# Side-chain replacements in a nanobody against a Clostridium nucleotide pyrophosphohydrolase

The target was a nucleotide pyrophosphohydrolase from Clostridium: MEQKLEALETAKNYIDNLKEGIDNIYNYISEGKENIALSLIPDFAEGIEWLSQILVLTKDVHKKDLNMDKLNDILNEVVEAIENEDYILVGDLFKYEIYETLDELQQNI

The starting nanobody, numbered sequentially rather than by an antibody scheme, was: EVQLVESGGRLVRTGGSLRLSCAASGFTISVFDMGWFRQAPGKEREVVAAISHTGRYTWHADSVKGRFTISRDNAKNTVYLQMNSLKPEDTAVYYCAAKLIPDYRDWDYDYWGQGTQVTVSS

Predicted complex (target, then binder):
């Protein structure tokens, strides 16, 4: 019980690190440094997988329904945007959709 | 409480192989980045290998690359270090370590085992 609450609080704080990663990705795309921005996305995805696992493992102590479905849908759009080389869309998906979805999740923890 | 217990350390001859195990209790390792460290007599403790919580990313020190392989089995809550082509300079106490916040290239780990002795003779 206490260990799960501690893990959930750690996850809440880690969302700030994910937000910083989003800002870095967005800023590099805005600077025309798409290769650098793309190199950060795998590390971001590792962080998202970690968050998803924490939410699964702590489900029995959640006070609100917390899930990753909306975020996973947006990440699929990111993959399609990368395949289409639409880097402006990649940046917009991170800054305006993923960021806001993570912020909502963070507030509900 | 999170506990890590290493096992498998023993005396082996140069060129031999050894597999170390790290059994975890008090938590599931599926949310931890895991690492193996070692400390030889008169030297500072050094990172040997690390593996991300998904197992997708691994890192090995140059001195062991090609000879040692870190792996994890989340179903058994266990991390392994396969050590091949052992050399006398691999003689050390080997420690398993775990870190909750996912940054597998950051060697500031939160939980540590007591260590297991590996001795490689000529």
């Amino acid at each position: 019980m206490e260990q799960k609450l501690e893990a959930l609080e750690t996850a809440k704080n880690y969302i700030d690190n994910l937000k910083e990663g989003i800002d870095n990705i967005y800023n590099y795309i805005s600077e025309g440094k798409e290769n650098i921005a793309l190199s950060l996305i795998p590390d971001f995805a590792e962080g998202i997988e970690w968050l998803s696992q924490i939410l699964v493992l702590t489900k029995d102590v959640h006070k609100k329904d917390l899930n990753m479905d909306k975020l996973n849908d947006i990440l699929n759009e990111v993959v399609e945007a990368i395949e289409n080389e639409d880097y402006i869309l990649v940046g917009d998906l991170f800054k305006y959709e993923i960021y806001e979805t993570l912020d909502e999740l963070q507030q509900n923890i | 409480e999170v506990q890590l217990v290493e096992s498998g350390g023993r005396l082996v001859r140069t060129g031999g192989s050894l597999r170390l195990s790290c059994a975890a209790s008090g938590f599931t390792i599926s949310v931890f980045d895991m690492g193996w460290f070692r400390q030889a007599p008169g030297k500072e403790r050094e990172v040997v290998a690390a593996i991300s919580h998904t197992g997708r990313y691994t890192w090995h020190a140059d001195s062991v690359k090609g000879r040692f392989t870190i792996s994890r089995d989340n179903a058994k809550n266990t991390v392994y270090l396969q050590m091949n082509s052992l050399k006398p300079e691999d003689t050390a106490v080997y420690y398993c370590a775990a870190k909750l916040i996912p940054d597998y290239r950051d060697w500031d780990y939160d939980y540590w085992g007591q260590g297991t002795q590996v001795t490689v003779s000529s």

All structures and binding effects described here were predicted, not measured.

## 1. His53→Phe

In the binder's CDR2, His53 lay against the target's Glu46 and Trp50 and hydrogen-bonded to the Glu46 backbone. In the presence of Phe53, predicted binding appeared greatly enhanced, and this design became the reference, the best so far and the basis for further replacements.

The phenyl ring touched target Glu46, Glu49, Trp50 and Gln53, while binder Phe27 gained contacts near the target's N-terminus. Broader packing probably outweighed the hydrogen bonds lost at binder positions 30, 53 and 54.

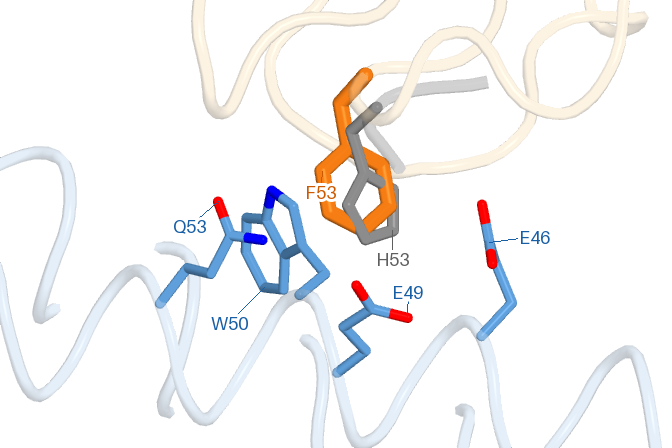
His53→Phe, with the old side chain gray, the new one orange, and target Glu46, Glu49, Trp50 and Gln53 blue. Dashes in these pictures mark polar contacts in a single prediction; the text follows the consensus of the predictions, so the two can differ.

## 2. Thr28→Val and Tyr57→Asn

Thr28 in CDR1 rested on target Leu57, and Tyr57 in CDR2 on target Glu46. With both replaced, predicted binding stayed about level, and the reference was kept.

Val28 preserved the leucine contact, and Asn57 exchanged packing for a hydrogen bond to the same glutamate. Both replacements may have been tolerated, or their effects may have cancelled.

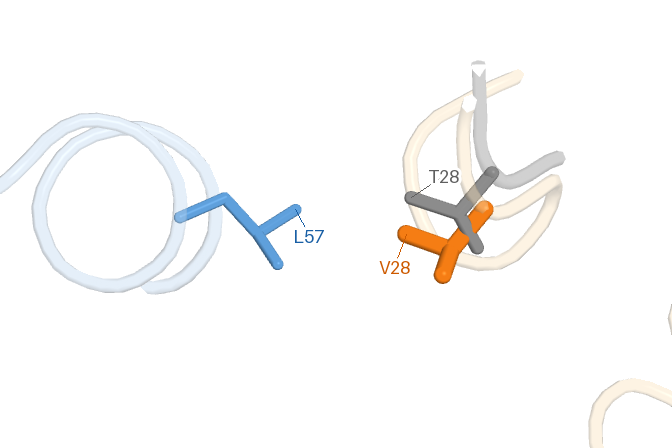
Thr28→Val beside target Leu57.

## 3. Phe32→Leu and Ile101→Val

Phe32 in CDR1 had no lasting target contact, whereas Ile101 in CDR3 touched target Thr10 and Tyr14. Swapping in leucine and valine gave a design expected to bind much like the reference, which remained in place.

The shorter Val101 reached only Tyr14 of that pair, and binder Phe27 and Phe53 lost their respective contacts with target Lys4 and Gln53. This packing apparently mattered little.

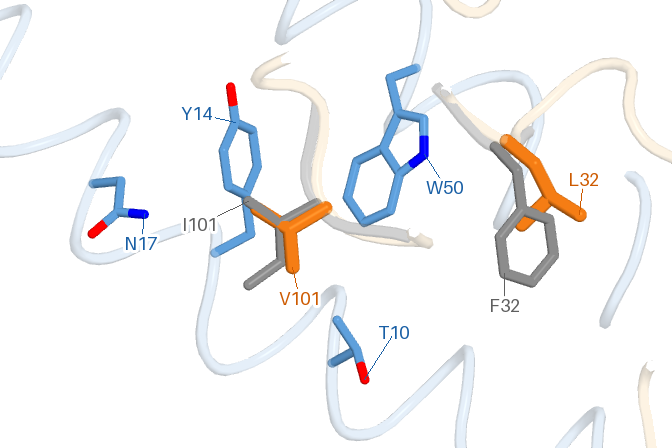
Ile101→Val and Phe32→Leu, with target Thr10, Tyr14, Asn17 and Trp50.

## 4. Phe32→Leu and Ile101→Glu

Leu32 was now paired with glutamate in place of Ile101, the neighbor of target Thr10 and Tyr14. In the presence of this pair, modelled binding appeared enhanced, and the design became the reference.

Glu101 still leaned on target Tyr14 and added a hydrogen bond to target Asn17. Binder Val2 and Tyr111 gained hydrogen bonds to target Gln3, as did binder Thr54 to target Glu46. Only position 101 differed from design 3, suggesting that this site rewarded a side chain able both to pack and to accept a hydrogen bond.

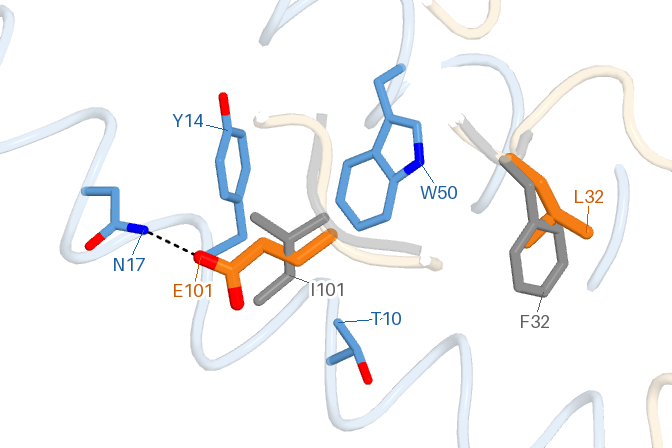
Ile101→Glu and Phe32→Leu, with target Thr10, Tyr14, Asn17 and Trp50.

## 5. Leu100→Pro and Pro102→Thr

In CDR3, Leu100 covered target Ala7, Thr10 and Trp50, and its backbone hydrogen-bonded to that tryptophan. Pro102 lay against target Tyr14 and Trp50. With both replaced, predicted binding fell steeply, and the reference stood.

No reliable bound arrangement emerged. Moving the proline may have reshaped the loop as well as removing nonpolar contacts.

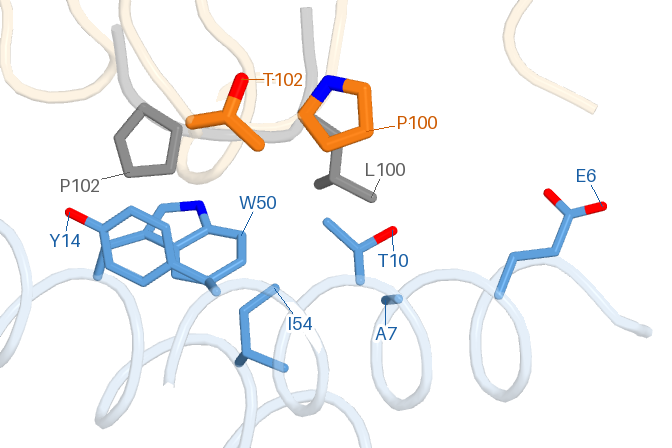
Leu100→Pro and Pro102→Thr, with target Ala7, Thr10, Tyr14 and Trp50.

## 6. Ser30→Thr

Ser30 in CDR1 only grazed target Gln53 and Leu57. Swapping in threonine gave a weaker predicted binder, which was set aside.

Thr30 was equally peripheral, but the hydrogen bonds that binder Val2, Thr54 and Tyr111 had gained in design 4 disappeared. The local contacts did not explain these distant losses.

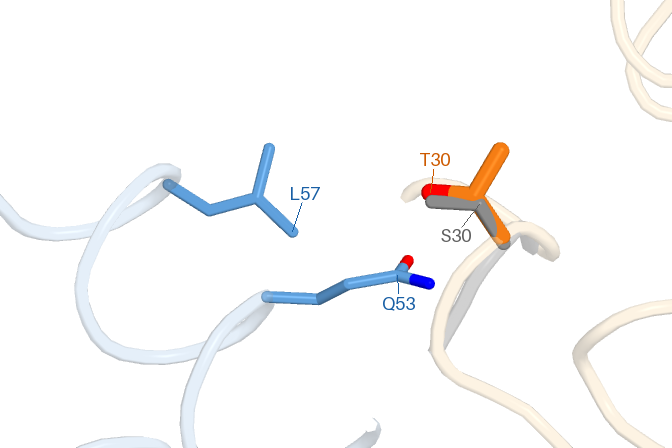
Ser30→Thr near target Gln53 and Leu57.

## 7. Gly26→Asn and Phe27→Tyr

In CDR1, Gly26 brushed target Gln3, and Phe27 lay across target Gln3 and Ala7. In the presence of both replacements, computed binding appeared greatly diminished, and neither was kept.

Asn26 made a backbone hydrogen bond to target Gln3, but binder Val2 and Tyr111 lost their bonds to it, and Tyr27 no longer met target Ala7. Either the added hydroxyl or the loss of glycine's flexibility could have disturbed this edge.

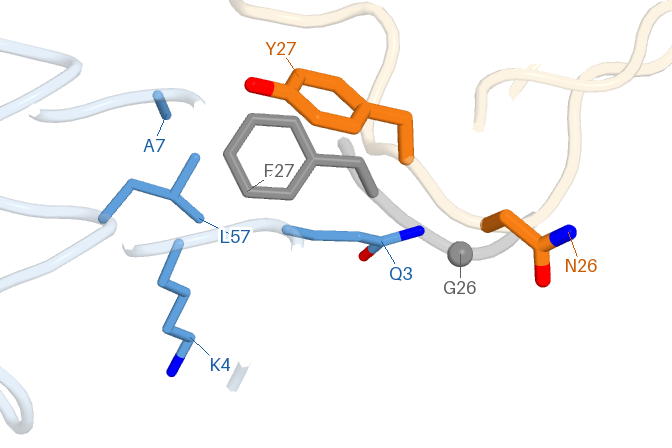
Phe27→Tyr and Gly26→Asn, with target Gln3, Lys4, Ala7 and Leu57.

## 8. Ser30→Tyr and Leu100→Asp

Ser30 skirted target Gln53 and Leu57, while Leu100 sat on target Ala7, Thr10 and Trp50. With tyrosine and aspartate in their places, predicted binding dropped sharply, and the reference was retained.

The nanobody could not be placed on the target with confidence. Burying a carboxylate against a largely nonpolar patch was a plausible cause, although the bulky Tyr30 may have contributed.

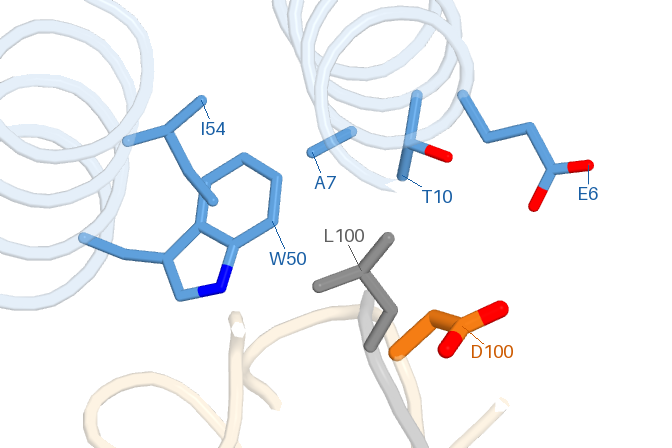
Leu100→Asp, with target Ala7, Thr10, Trp50 and Ile54.

## 9. Phe53→His and Glu101→Val

Phe53 contacted target Glu46, Glu49 and Trp50, and Glu101 engaged target Tyr14 and Asn17. Swapping in histidine and valine produced a far weaker binder in the prediction, so the reference stayed.

His53 recovered its bond to the backbone of target Glu46 but missed Glu49, and Val101 scarcely reached the target. Designs 1, 3 and 4 suggested that both replacements carried a cost.

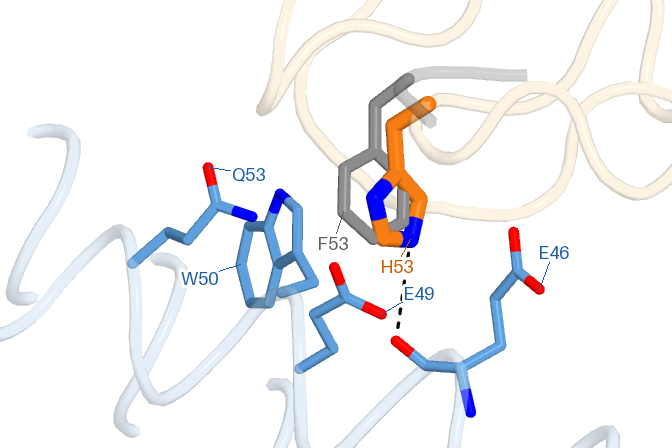
Phe53→His, with target Glu46, Glu49, Trp50 and Gln53.

## 10. Thr54→Arg and Tyr111→Lys

Thr54 in CDR2 hydrogen-bonded to target Glu46, and Tyr111 in CDR3 to target Gln3 and Glu6. In the presence of the two basic residues, predicted binding appeared diminished, and they were not adopted.

Arg54 formed salt bridges with target Glu46 and Glu49, but Lys111 found no stable partner and binder Phe27 left target Ala7. Surface salt bridges often yield little because water competes for the charges, and these may not have repaid the losses.

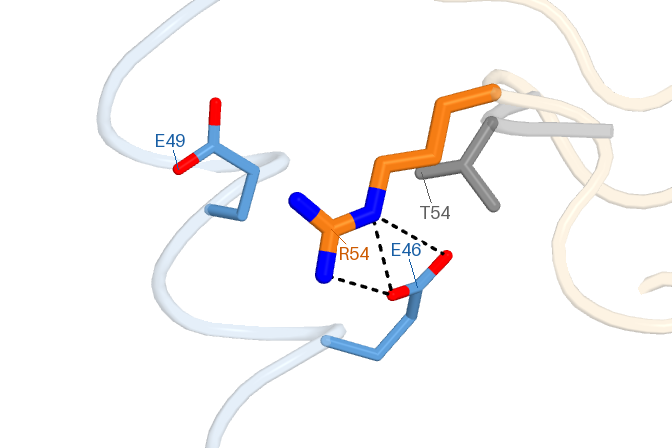
Thr54→Arg beside target Glu46 and Glu49.

## 11. Val31→Ser

Val31 in CDR1 nestled against target Gln53, Ile54 and Leu57, with a backbone hydrogen bond to target Trp50. With serine there, modelled binding went down steeply, leaving the reference unchanged.

Ser31 kept the backbone bond and added a hydrogen bond to target Gln53, but lost valine's packing. A polar contact was apparently a poor substitute for covering these aliphatic side chains.

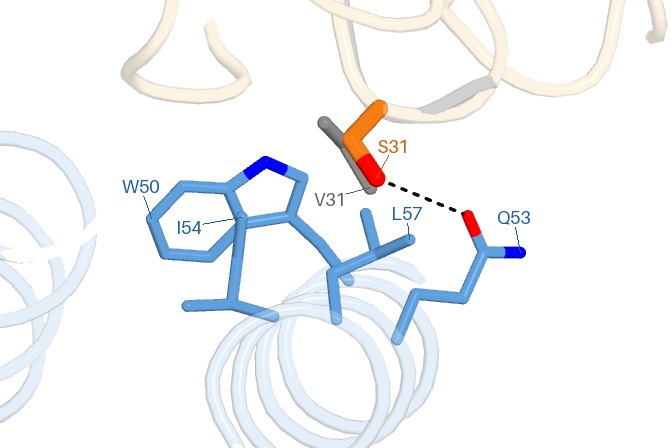
Val31→Ser, with target Trp50, Gln53, Ile54 and Leu57.

## 12. Glu101→Ser

Glu101 rested on target Tyr14 and hydrogen-bonded to target Asn17. Swapping in serine left a design expected to bind more weakly, and glutamate was retained.

Ser101 only skimmed target Tyr14 and Trp50. It was probably too short to reach the asparagine, so polarity alone seemed insufficient.

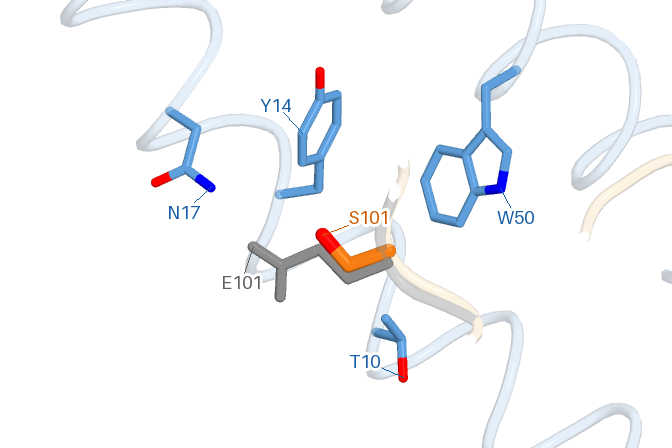
Glu101→Ser, with target Thr10, Tyr14, Asn17 and Trp50.

## 13. Leu100→Phe and Glu101→Val

Leu100 spanned target Ala7, Thr10 and Trp50, while Glu101 met target Tyr14 and Asn17. In the presence of phenylalanine and valine, computed binding appeared diminished, and the reference held.

Phe100 kept the backbone bond to target Trp50 but packed only against Ala7, and Val101 touched only target Tyr14. Valine had already trailed glutamate in designs 3 and 4, so the aromatic ring's share of the loss was uncertain.

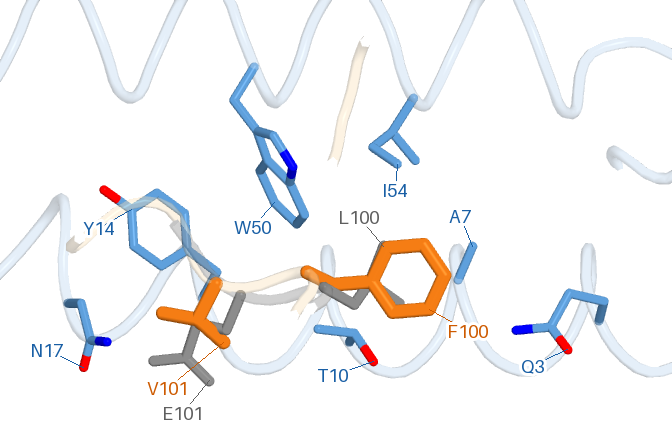
Leu100→Phe and Glu101→Val, with target Ala7, Thr10, Tyr14, Asn17 and Trp50.

## 14. Phe27→Ser

The Phe27 ring covered target Gln3 and Ala7. With serine in its place, predicted binding fell sharply, and the replacement was dropped.

Ser27 made no persistent contact, and binder Val2 and Tyr111 lost their hydrogen bonds to target Gln3. The ring probably supplied both packing and support for these neighboring bonds.

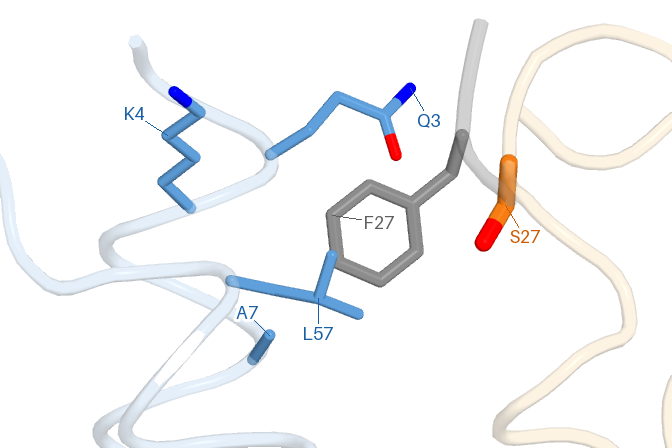
Phe27→Ser, with target Gln3, Lys4, Ala7 and Leu57.

## 15. Tyr57→Gly and Asp108→Asn

Tyr57 leaned on target Glu46, whereas Asp108 in CDR3 had no regular partner on the target. Swapping in glycine and asparagine gave a stronger predicted binder, which became the reference.

Neither new residue held a target contact, although binder Thr54 now also packed against target Glu46. The contacts explained little. Removing the ring may have let CDR2 settle, or losing a negative charge may have suited the acidic target, but neither replacement was tested alone.

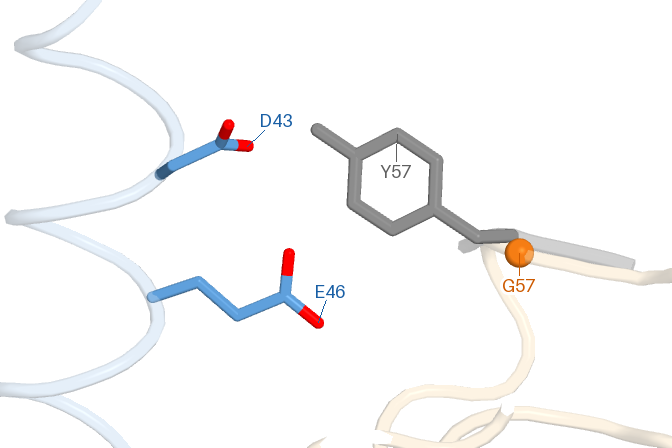
Tyr57→Gly near target Asp43 and Glu46.

## 16. Val31→Thr

Val31 still sat against target Gln53, Ile54 and Leu57, its backbone bonded to target Trp50. In the presence of threonine, predicted binding appeared greatly diminished, and valine stayed.

Thr31 made the same contacts, though binder Val2 and Tyr111 lost their bonds to target Gln3. Threonine nearly matches valine in shape, so this result, like that for serine, suggested a penalty for placing a hydroxyl on a nonpolar surface.

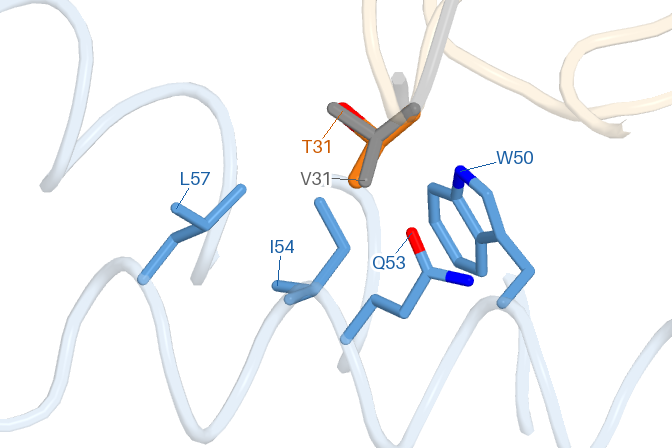
Val31→Thr, with target Trp50, Gln53, Ile54 and Leu57.

## 17. Phe53→Leu and Tyr111→Ser

Phe53 lay over target Glu46, Glu49 and Trp50, and Tyr111 hydrogen-bonded to target Gln3 and Glu6. With both replaced, modelled binding went far down, and the reference was kept.

Leu53 missed target Glu49, Ser111 lost both partners, and binder Phe27 slipped off target Ala7. New hydrogen bonds from binder Glu1 and Ser52 apparently did not compensate. Both smaller side chains probably lacked reach, though their effects could not be separated.

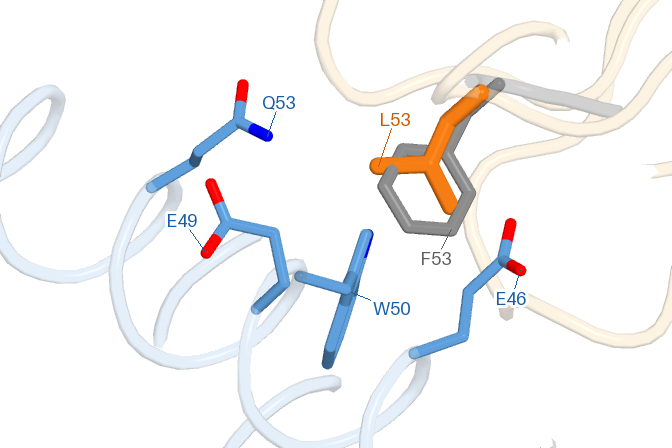
Phe53→Leu, with target Glu46, Glu49, Trp50 and Gln53.

## The resulting nanobody and the target's preferences

Design 15 was the best overall and was predicted to bind far better than the starting nanobody. It carried Phe32→Leu, His53→Phe, Tyr57→Gly, Ile101→Glu and Asp108→Asn.

Its sequence was: EVQLVESGGRLVRTGGSLRLSCAASGFTISVLDMGWFRQAPGKEREVVAAISFTGRGTWHADSVKGRFTISRDNAKNTVYLQMNSLKPEDTAVYYCAAKLEPDYRDWNYDYWGQGTQVTVSS

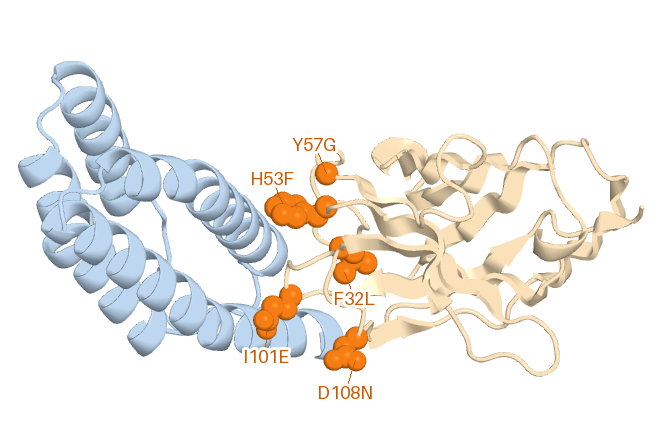
The final complex, with the target pale blue, the binder pale orange and the side chains that differ from the start as orange spheres.

The predictions favored nonpolar coverage of the helical surface around target Trp50. On the binder, this meant a phenyl ring at position 53, valine at 31 against target Ile54 and Leu57, and phenylalanine at 27 over target Gln3 and Ala7. Binder Leu100 and Pro102 completed the patch, although they were varied only in paired replacements.

At the margins, the predictions favored polar side chains long enough to reach a partner: glutamate at 101 for target Tyr14 and Asn17 and, less certainly, tyrosine at 111 for target Gln3 and Glu6. Binder position 57 needed no large side chain. They disfavored a hydroxyl at 31, serine at 27 or 101, threonine at 30, histidine at 53, and designs with proline or aspartate at 100. New hydrogen bonds did not make up for lost central packing in predicted binding.